The target was a SnoaL-like protein from Thermosporothrix, with the sequence: MTQTTLNITTLRQAIEQENVDVLATLYADDACLTIVDTLHPPSAPLELKGKEAICDFYTDNTTRHLACTIVDEVISKEKLAFTELCQYPGGQPMLAATFLDLRDGLITRQFTIQVWDE

The starting binder was a nanobody (VHH) of 119 residues: EVQLQESGGGLVQAGGSLRLSCAASGRTVSIDAMGWFRQAPGKEREFVAEISLKHGNTYYADSVKGRFTISRDNAKNTVYLQMNSLKPEDTAVYYCAAGPRPGFRIDYWGQGTQVTVSS

The site combined target helix residues (Asp56, Phe57, Thr59, Asp60, Asn61, Thr63), strand residues (Leu46, Glu47, Leu48, Met94, Gln114, Trp116) and loop residues (Asp37, Leu39, His40, Arg64, Leu66, Tyr88). The nanobody met it with its three binding loops, CDR1 to CDR3, and part of its framework. Numbering runs sequentially along each chain and follows no antibody scheme.

All structures and binding effects were computed, not measured. Each trial was compared with the template, meaning the best design up to that point. Residues below belong to the binder unless assigned to the target.

## Trial 1

N57K with F104W was predicted to be highly detrimental to binding. In the template, Asn57 of CDR2 hydrogen-bonded to target Asp60 and the backbone of target Asp56, while Phe104 of CDR3 lay against target Tyr88, Met94 and Trp116. Both replacements added bulk, which may have crowded the interface, but the variant could not be placed reliably, leaving its contacts unknown.

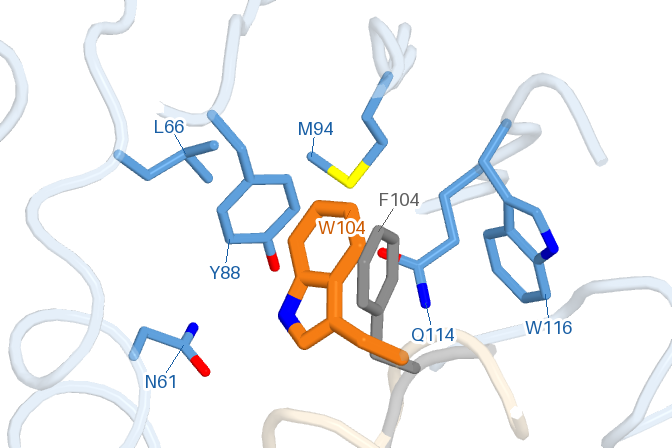
F104W overlaid on the template's pose near target Tyr88, Met94 and Trp116, with the old side chain gray, the new one orange and target residues blue. Each close-up shows one of several predicted models, with close polar atoms joined by dashes; the text goes by what most predictions agree on, which may be fewer bonds.

## Trial 2

As a result of S52N and G103A, predicted affinity fell sharply. Ser52 of CDR2 had hydrogen-bonded to target Asp60, and the backbone of Gly103 in CDR3 to target Gln114. No dependable complex emerged. These small residues may have occupied spaces too tight for anything larger.

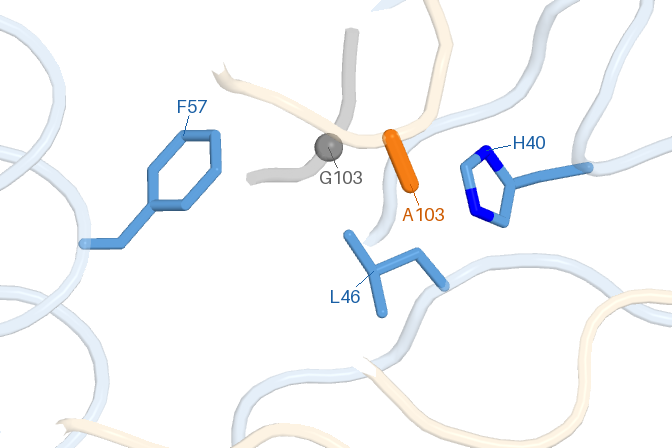
G103A overlaid on the template's pose, with target His40, Leu46 and Phe57.

## Trial 3

Against the template, N57R with Y59Q gave far weaker modelled binding. Like Asn57, Tyr59 of CDR2 had hydrogen-bonded to the target's Asp60 and Asp56 backbone, and its ring rested on target Leu48 and Phe57. The variant's position was uncertain, but glutamine, though able to hydrogen-bond, probably could not replace that aromatic packing.

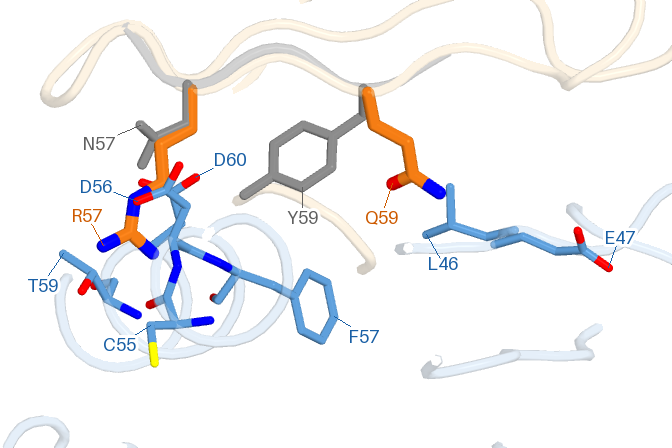
Y59Q and N57R overlaid on the template's pose, with target Asp56, Phe57 and Asp60.

## Trial 4

With I31V and P100A, interaction with the target was expected to be strongly disfavoured. Ile31 of CDR1 had only grazed target Arg64, to which Pro100 of CDR3 hydrogen-bonded through its backbone. Alanine could in principle keep that bond, so the contacts did not explain why the variant lacked a convincing binding orientation. Proline's rigidity may have helped shape the loop.

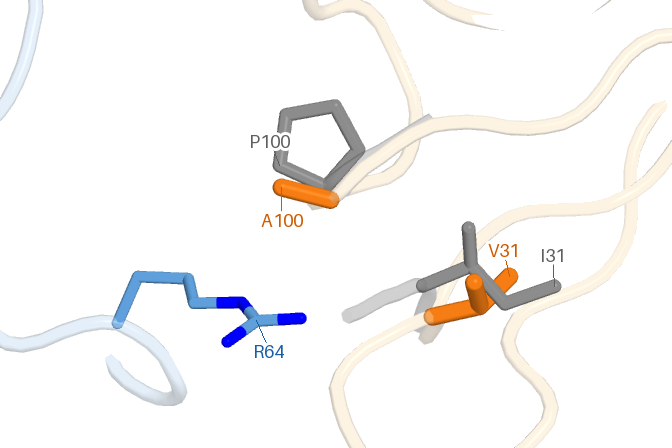
P100A and I31V overlaid on the template's pose, with target Arg64.

## Trial 5

The computed verdict on S52N with F104M was a severe destabilization of binding. The pair altered the serine bonded to target Asp60 and exchanged the ring against target Tyr88, Met94 and Trp116 for a flexible chain. The new contacts could not be established, and either replacement could have been responsible.

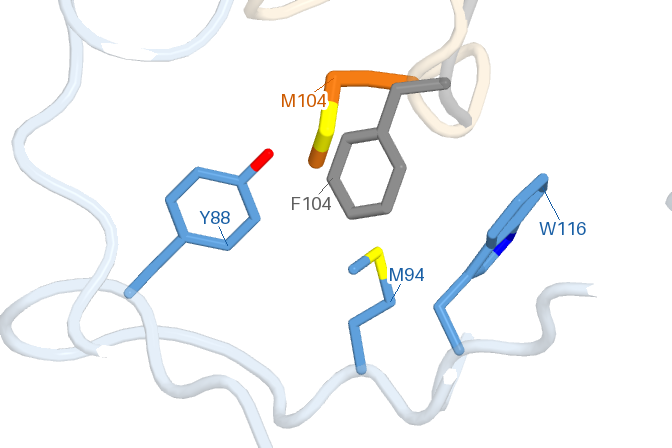
F104M overlaid on the template's pose, with target Tyr88, Met94 and Trp116.

## Trial 6

Given I31V and P100L, affinity was expected to drop steeply. Leucine offered more nonpolar surface near target Arg64 than the alanine of trial 4, yet the complex was again uncertain. Both variants lost proline's backbone constraint, but both also carried I31V, so the effects could not be separated.

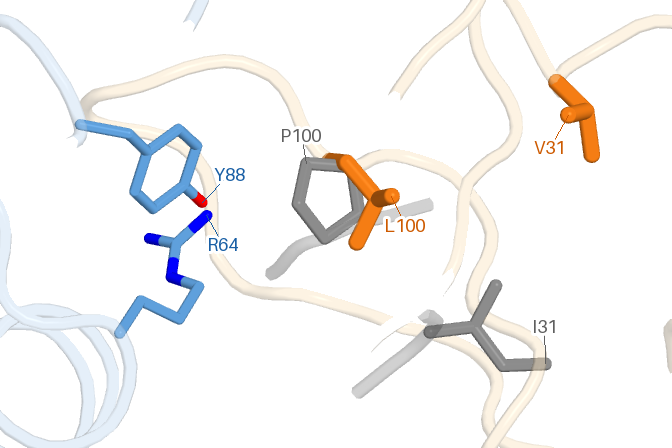
P100L and I31V, with target Arg64 and Tyr88.

## Trial 7

S30E with R101S was predicted to be beneficial for binding, and this variant became the template. In CDR3, Arg101 had packed against and hydrogen-bonded to target Asn61 and Tyr88, whereas Ser101 did so with target Asn61 and Arg64. Removing a long, positive side chain may have made the likewise positive target Arg64 easier to accommodate.

In CDR1, Ser30 had bonded to target Arg64 through its backbone, but Glu30 made no lasting contact. Elsewhere, Ser52 gained packing against target Asp60, Phe104 reached target Arg64, and Arg105 hydrogen-bonded to target Tyr88. The predicted gain came despite losing Asp32's salt bridge to target Arg64 and Asn57's bond to the backbone of target Asp56. Neither replacement could be credited alone.

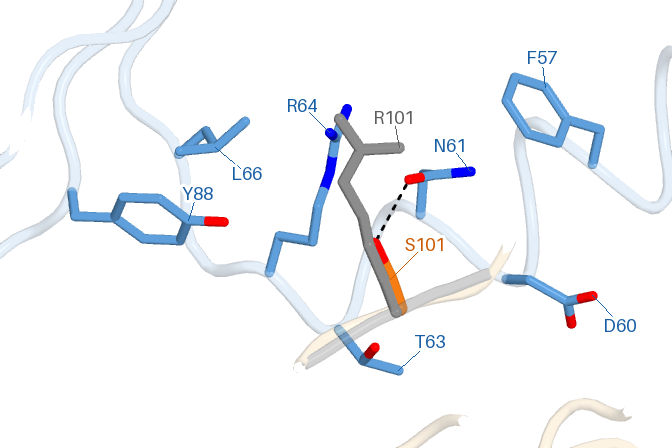
R101S, with target Asn61, Arg64 and Tyr88.

## Trial 8

As a result of S101D and R105M, predicted affinity increased, and both joined Glu30 in the new template. Asp101 gave up serine's hydrogen bonds to target Asn61 and Arg64 but still lay against both, adding packing and a hydrogen bond with target Tyr88. Further along CDR3, Met105 lost arginine's bond to target Tyr88, stayed against target Tyr88 and Trp116, and also reached target Met94.

Glu30 gained a backbone hydrogen bond to target Arg64, while Phe104 traded target Arg64 for target Leu66. Methionine plausibly suited the aromatic and nonpolar patch, and aspartate the nearby positive charge, although no salt bridge appeared and their separate contributions were unknown.

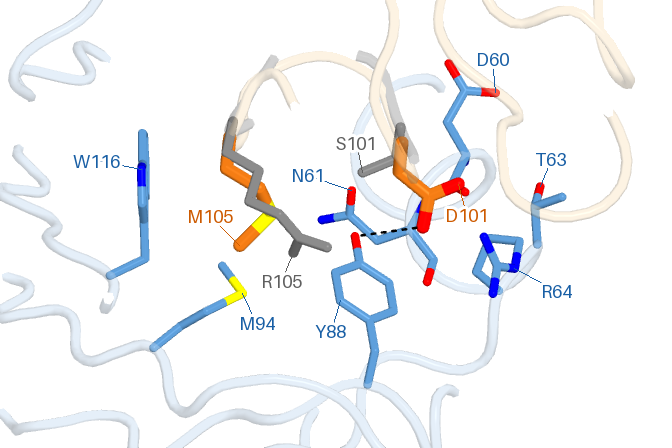
S101D and R105M, with target Asn61, Arg64, Tyr88, Met94 and Trp116.

## Trial 9

Compared with the template, G103H with F104Y was modelled as a far weaker binder. Gly103 had kept its backbone bond to target Gln114, and Phe104 by now sat among target Phe57, Asn61, Leu66, Met94 and Gln114. The variant found no trustworthy placement, perhaps because enlarging adjacent residues overfilled this region.

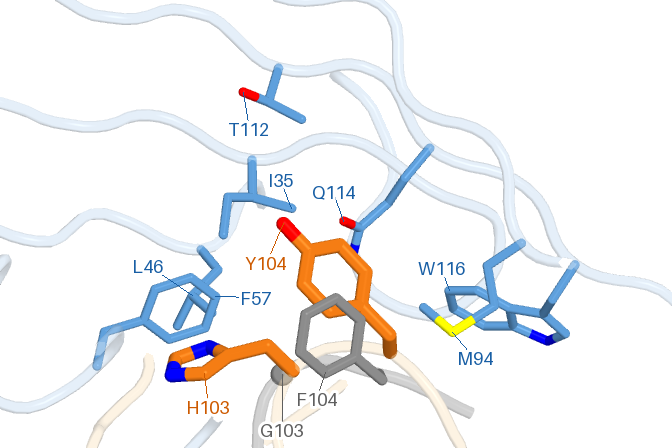
F104Y and G103H overlaid on the template's pose, with target Phe57, Met94 and Gln114.

## Trial 10

In the variant carrying N57V and P100K, the predicted interaction was heavily disfavoured, and its geometry remained unresolved. Valine had no polar side chain to reproduce Asn57's bond to target Asp60. Lysine replaced a proline lying against target Arg64 and Tyr88, possibly loosening the loop and bringing like charges together.

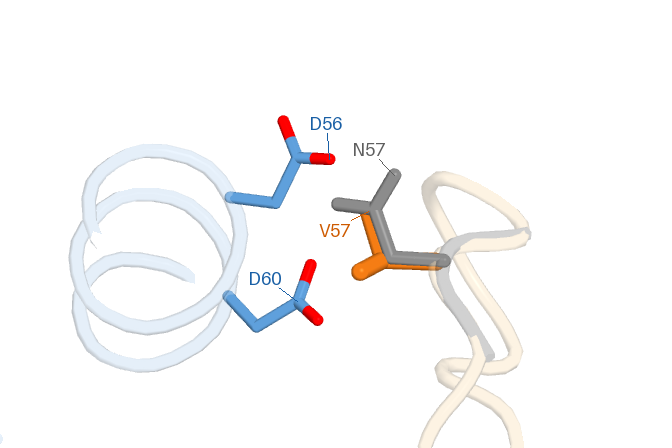
N57V overlaid on the template's pose, with target Asp56 and Asp60.

## Trial 11

E30K with Y59R was computed to be strongly destabilizing for binding. Glu30 had bonded through its backbone to target Arg64. Tyr59 had covered target Leu48 and Phe57 while hydrogen-bonding to the target's Asp60 and Phe57 backbone. Without a reliable complex, loss of the ring and repulsion between Lys30 and target Arg64 remained only possible causes.

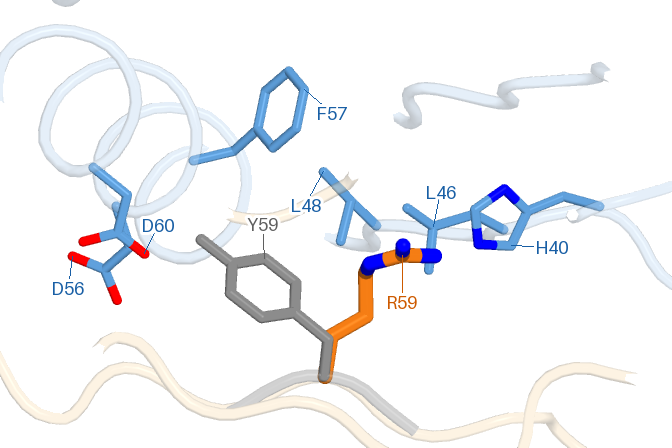
Y59R overlaid on the template's pose, with target Leu48, Phe57 and Asp60.

## Trial 12

With S52N and G103L, a large decrease in affinity was expected. As in trial 2, the residues bonded to target Asp60 and Gln114 were both enlarged, and the binder could not be positioned with confidence. Crowding was again plausible, though S52N alone could have accounted for both results.

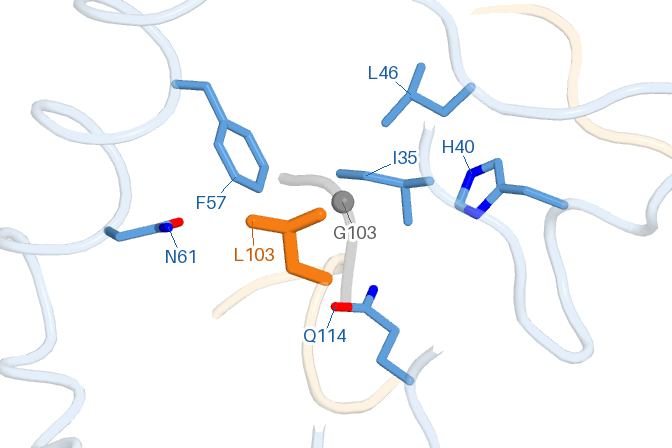
G103L overlaid on the template's pose, with target His40, Phe57 and Gln114.

## Trial 13

For predicted binding, N57H with F104Y was very detrimental. His57 preserved asparagine's packing against target Asp56 and Asp60 and its hydrogen bond to the latter, and Tyr59 gained contact with target Leu46. Tyr104 stayed against target Asn61, Leu66 and Met94 but lost target Phe57 and Gln114. This suggested a poor fit for the added hydroxyl, without excluding a cost from histidine.

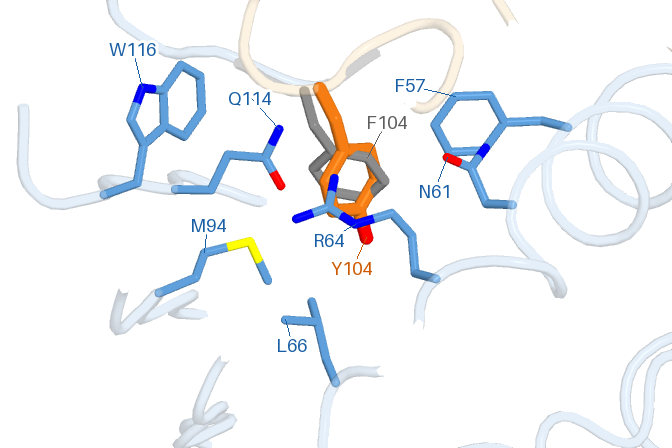
F104Y, with target Phe57, Asn61, Leu66, Met94 and Gln114.

## Trial 14

Following S52Y and G103A, computed affinity decreased greatly, and no clear binding arrangement emerged. A large ring replaced the compact serine bonded to target Asp60. Alanine may also have restricted the backbone shape with which Gly103 reached target Gln114, since glycine permits conformations that other residues resist.

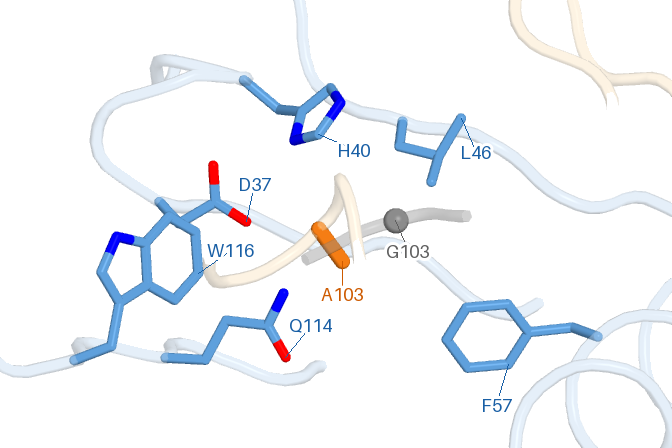
G103A overlaid on the template's pose, with target His40, Phe57 and Gln114.

## Trial 15

Relative to the template, H55F with F104V gave much weaker predicted binding. His55 of CDR2 had rested on target Thr59 and hydrogen-bonded to target Asp60, a bond that phenylalanine's side chain cannot make. Valine was probably too short to span Phe104's contacts from target Phe57 to Met94, although the model was too uncertain to show this.

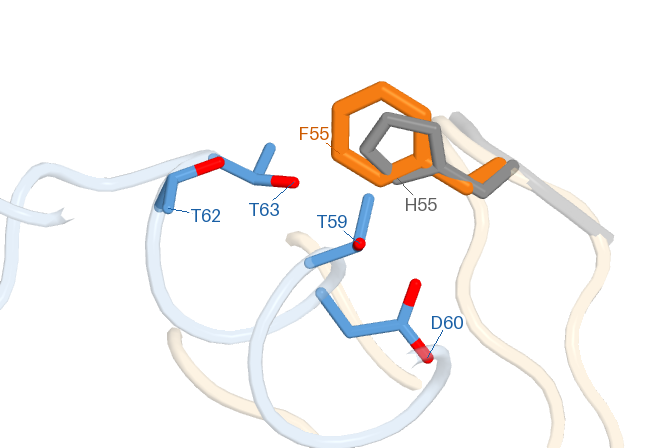
H55F overlaid on the template's pose, with target Thr59, Asp60 and Thr63.

## Trial 16

With H55R and P100Y, association was predicted to be greatly disfavoured. Arginine might have complemented target Asp60, histidine's former partner, and tyrosine might have extended proline's packing against target Arg64 and Tyr88. No credible complex supported either idea, and side-chain fit or loop shape may have mattered more.

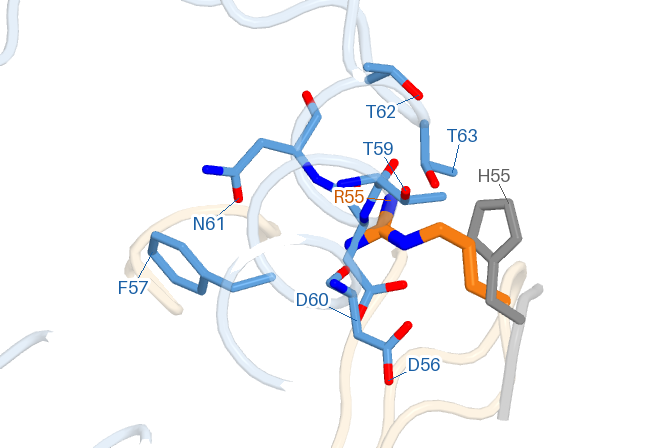
H55R overlaid on the template's pose, with target Asp56, Thr59 and Asp60.

## Trial 17

The modelled verdict on P100S with D101E was a major destabilization of binding. Pro100 and Asp101 had both lain against target Arg64 and Tyr88, with the aspartate hydrogen-bonded to the tyrosine. The new contacts were indeterminate. Glutamate kept the charge but may have carried it too far, while serine may have relaxed the loop.

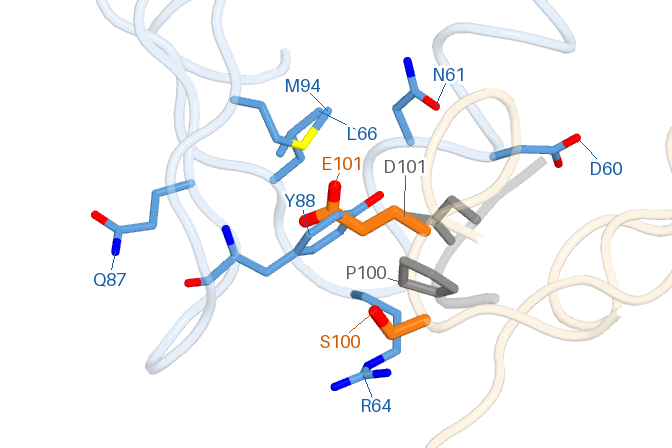
D101E and P100S overlaid on the template's pose, with target Asn61, Arg64 and Tyr88.

## Trial 18

Given I31S and F104Y, affinity was expected to fall far below the template's. Ser31, like isoleucine, only brushed target Arg64. Tyr104 gained a hydrogen bond to target Gln114 and packing against target Tyr88, but lost target Phe57. Asp101 acquired a hydrogen bond to target Thr63, against which Asp32 no longer packed.

Added hydrogen bonds thus did not ensure a better prediction. The separation from target Phe57, shared with trial 13, suggested that this aromatic contact mattered, though F104Y was never tried alone.

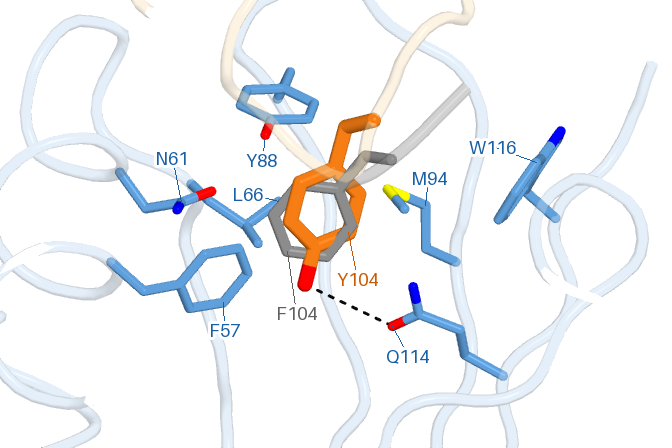
F104Y, with target Phe57, Tyr88, Met94 and Gln114.

## Trial 19

S52D with I106R was predicted to be severely detrimental to binding, and the variant had no well-defined placement. Aspartate put a negative charge where Ser52 had bonded to target Asp60, inviting repulsion. Arginine replaced the nonpolar Ile106 of CDR3, and its charge probably suited the neighbouring target Leu39 poorly.

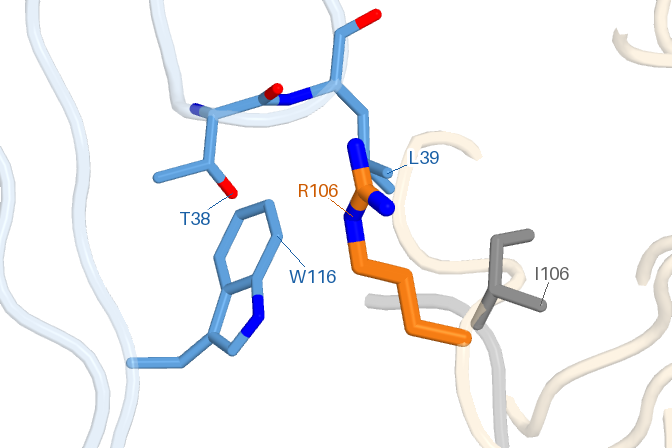
I106R overlaid on the template's pose, with target Thr38, Leu39 and Trp116.

## The final design

The best design came from trial 8 and differed from the start by S30E, R101D and R105M: EVQLQESGGGLVQAGGSLRLSCAASGRTVEIDAMGWFRQAPGKEREFVAEISLKHGNTYYADSVKGRFTISRDNAKNTVYLQMNSLKPEDTAVYYCAAGPDPGFMIDYWGQGTQVTVSS

Its interface was modelled with confidence, and its predicted binding was far better than that of the starting nanobody.

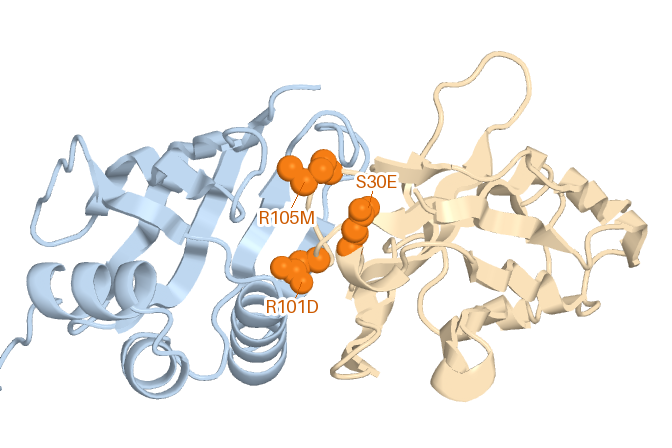
The whole final complex, with the target pale blue, the binder pale orange and the side chains changed by S30E, R101D and R105M as orange spheres.

## What this target wanted from a binder

In CDR3, the predictions favoured a short polar or acidic residue at 101, beside target Asn61, Arg64 and Tyr88, and nonpolar methionine at 105, against target Tyr88, Met94 and Trp116. Each improvement removed an arginine from this loop. Around these positions, the favoured design kept rigid Pro100, Pro102 against target Asp60, Gly103 bonded to target Gln114, Phe104 reaching target Phe57, and nonpolar Ile106 against target Leu39.

In CDR2, the predictions favoured hydrogen-bonding side chains gathered around target Asp60: small Ser52, His55, Asn57 and Tyr59, whose ring also covered target Leu48 and Phe57. Framework Phe37 and Phe47 added packing against target Leu39 and His40. Glu30 bonded only through its backbone, so its side-chain requirement was unclear.

The predictions disfavoured variants that enlarged Ser52 or Gly103, replaced Pro100 or Phe104 (even with another aromatic residue at 104), or introduced lysine or arginine into CDR2, despite the acidic helix opposite. Because replacements always came in pairs, these preferences applied more firmly to the combinations than to any single position.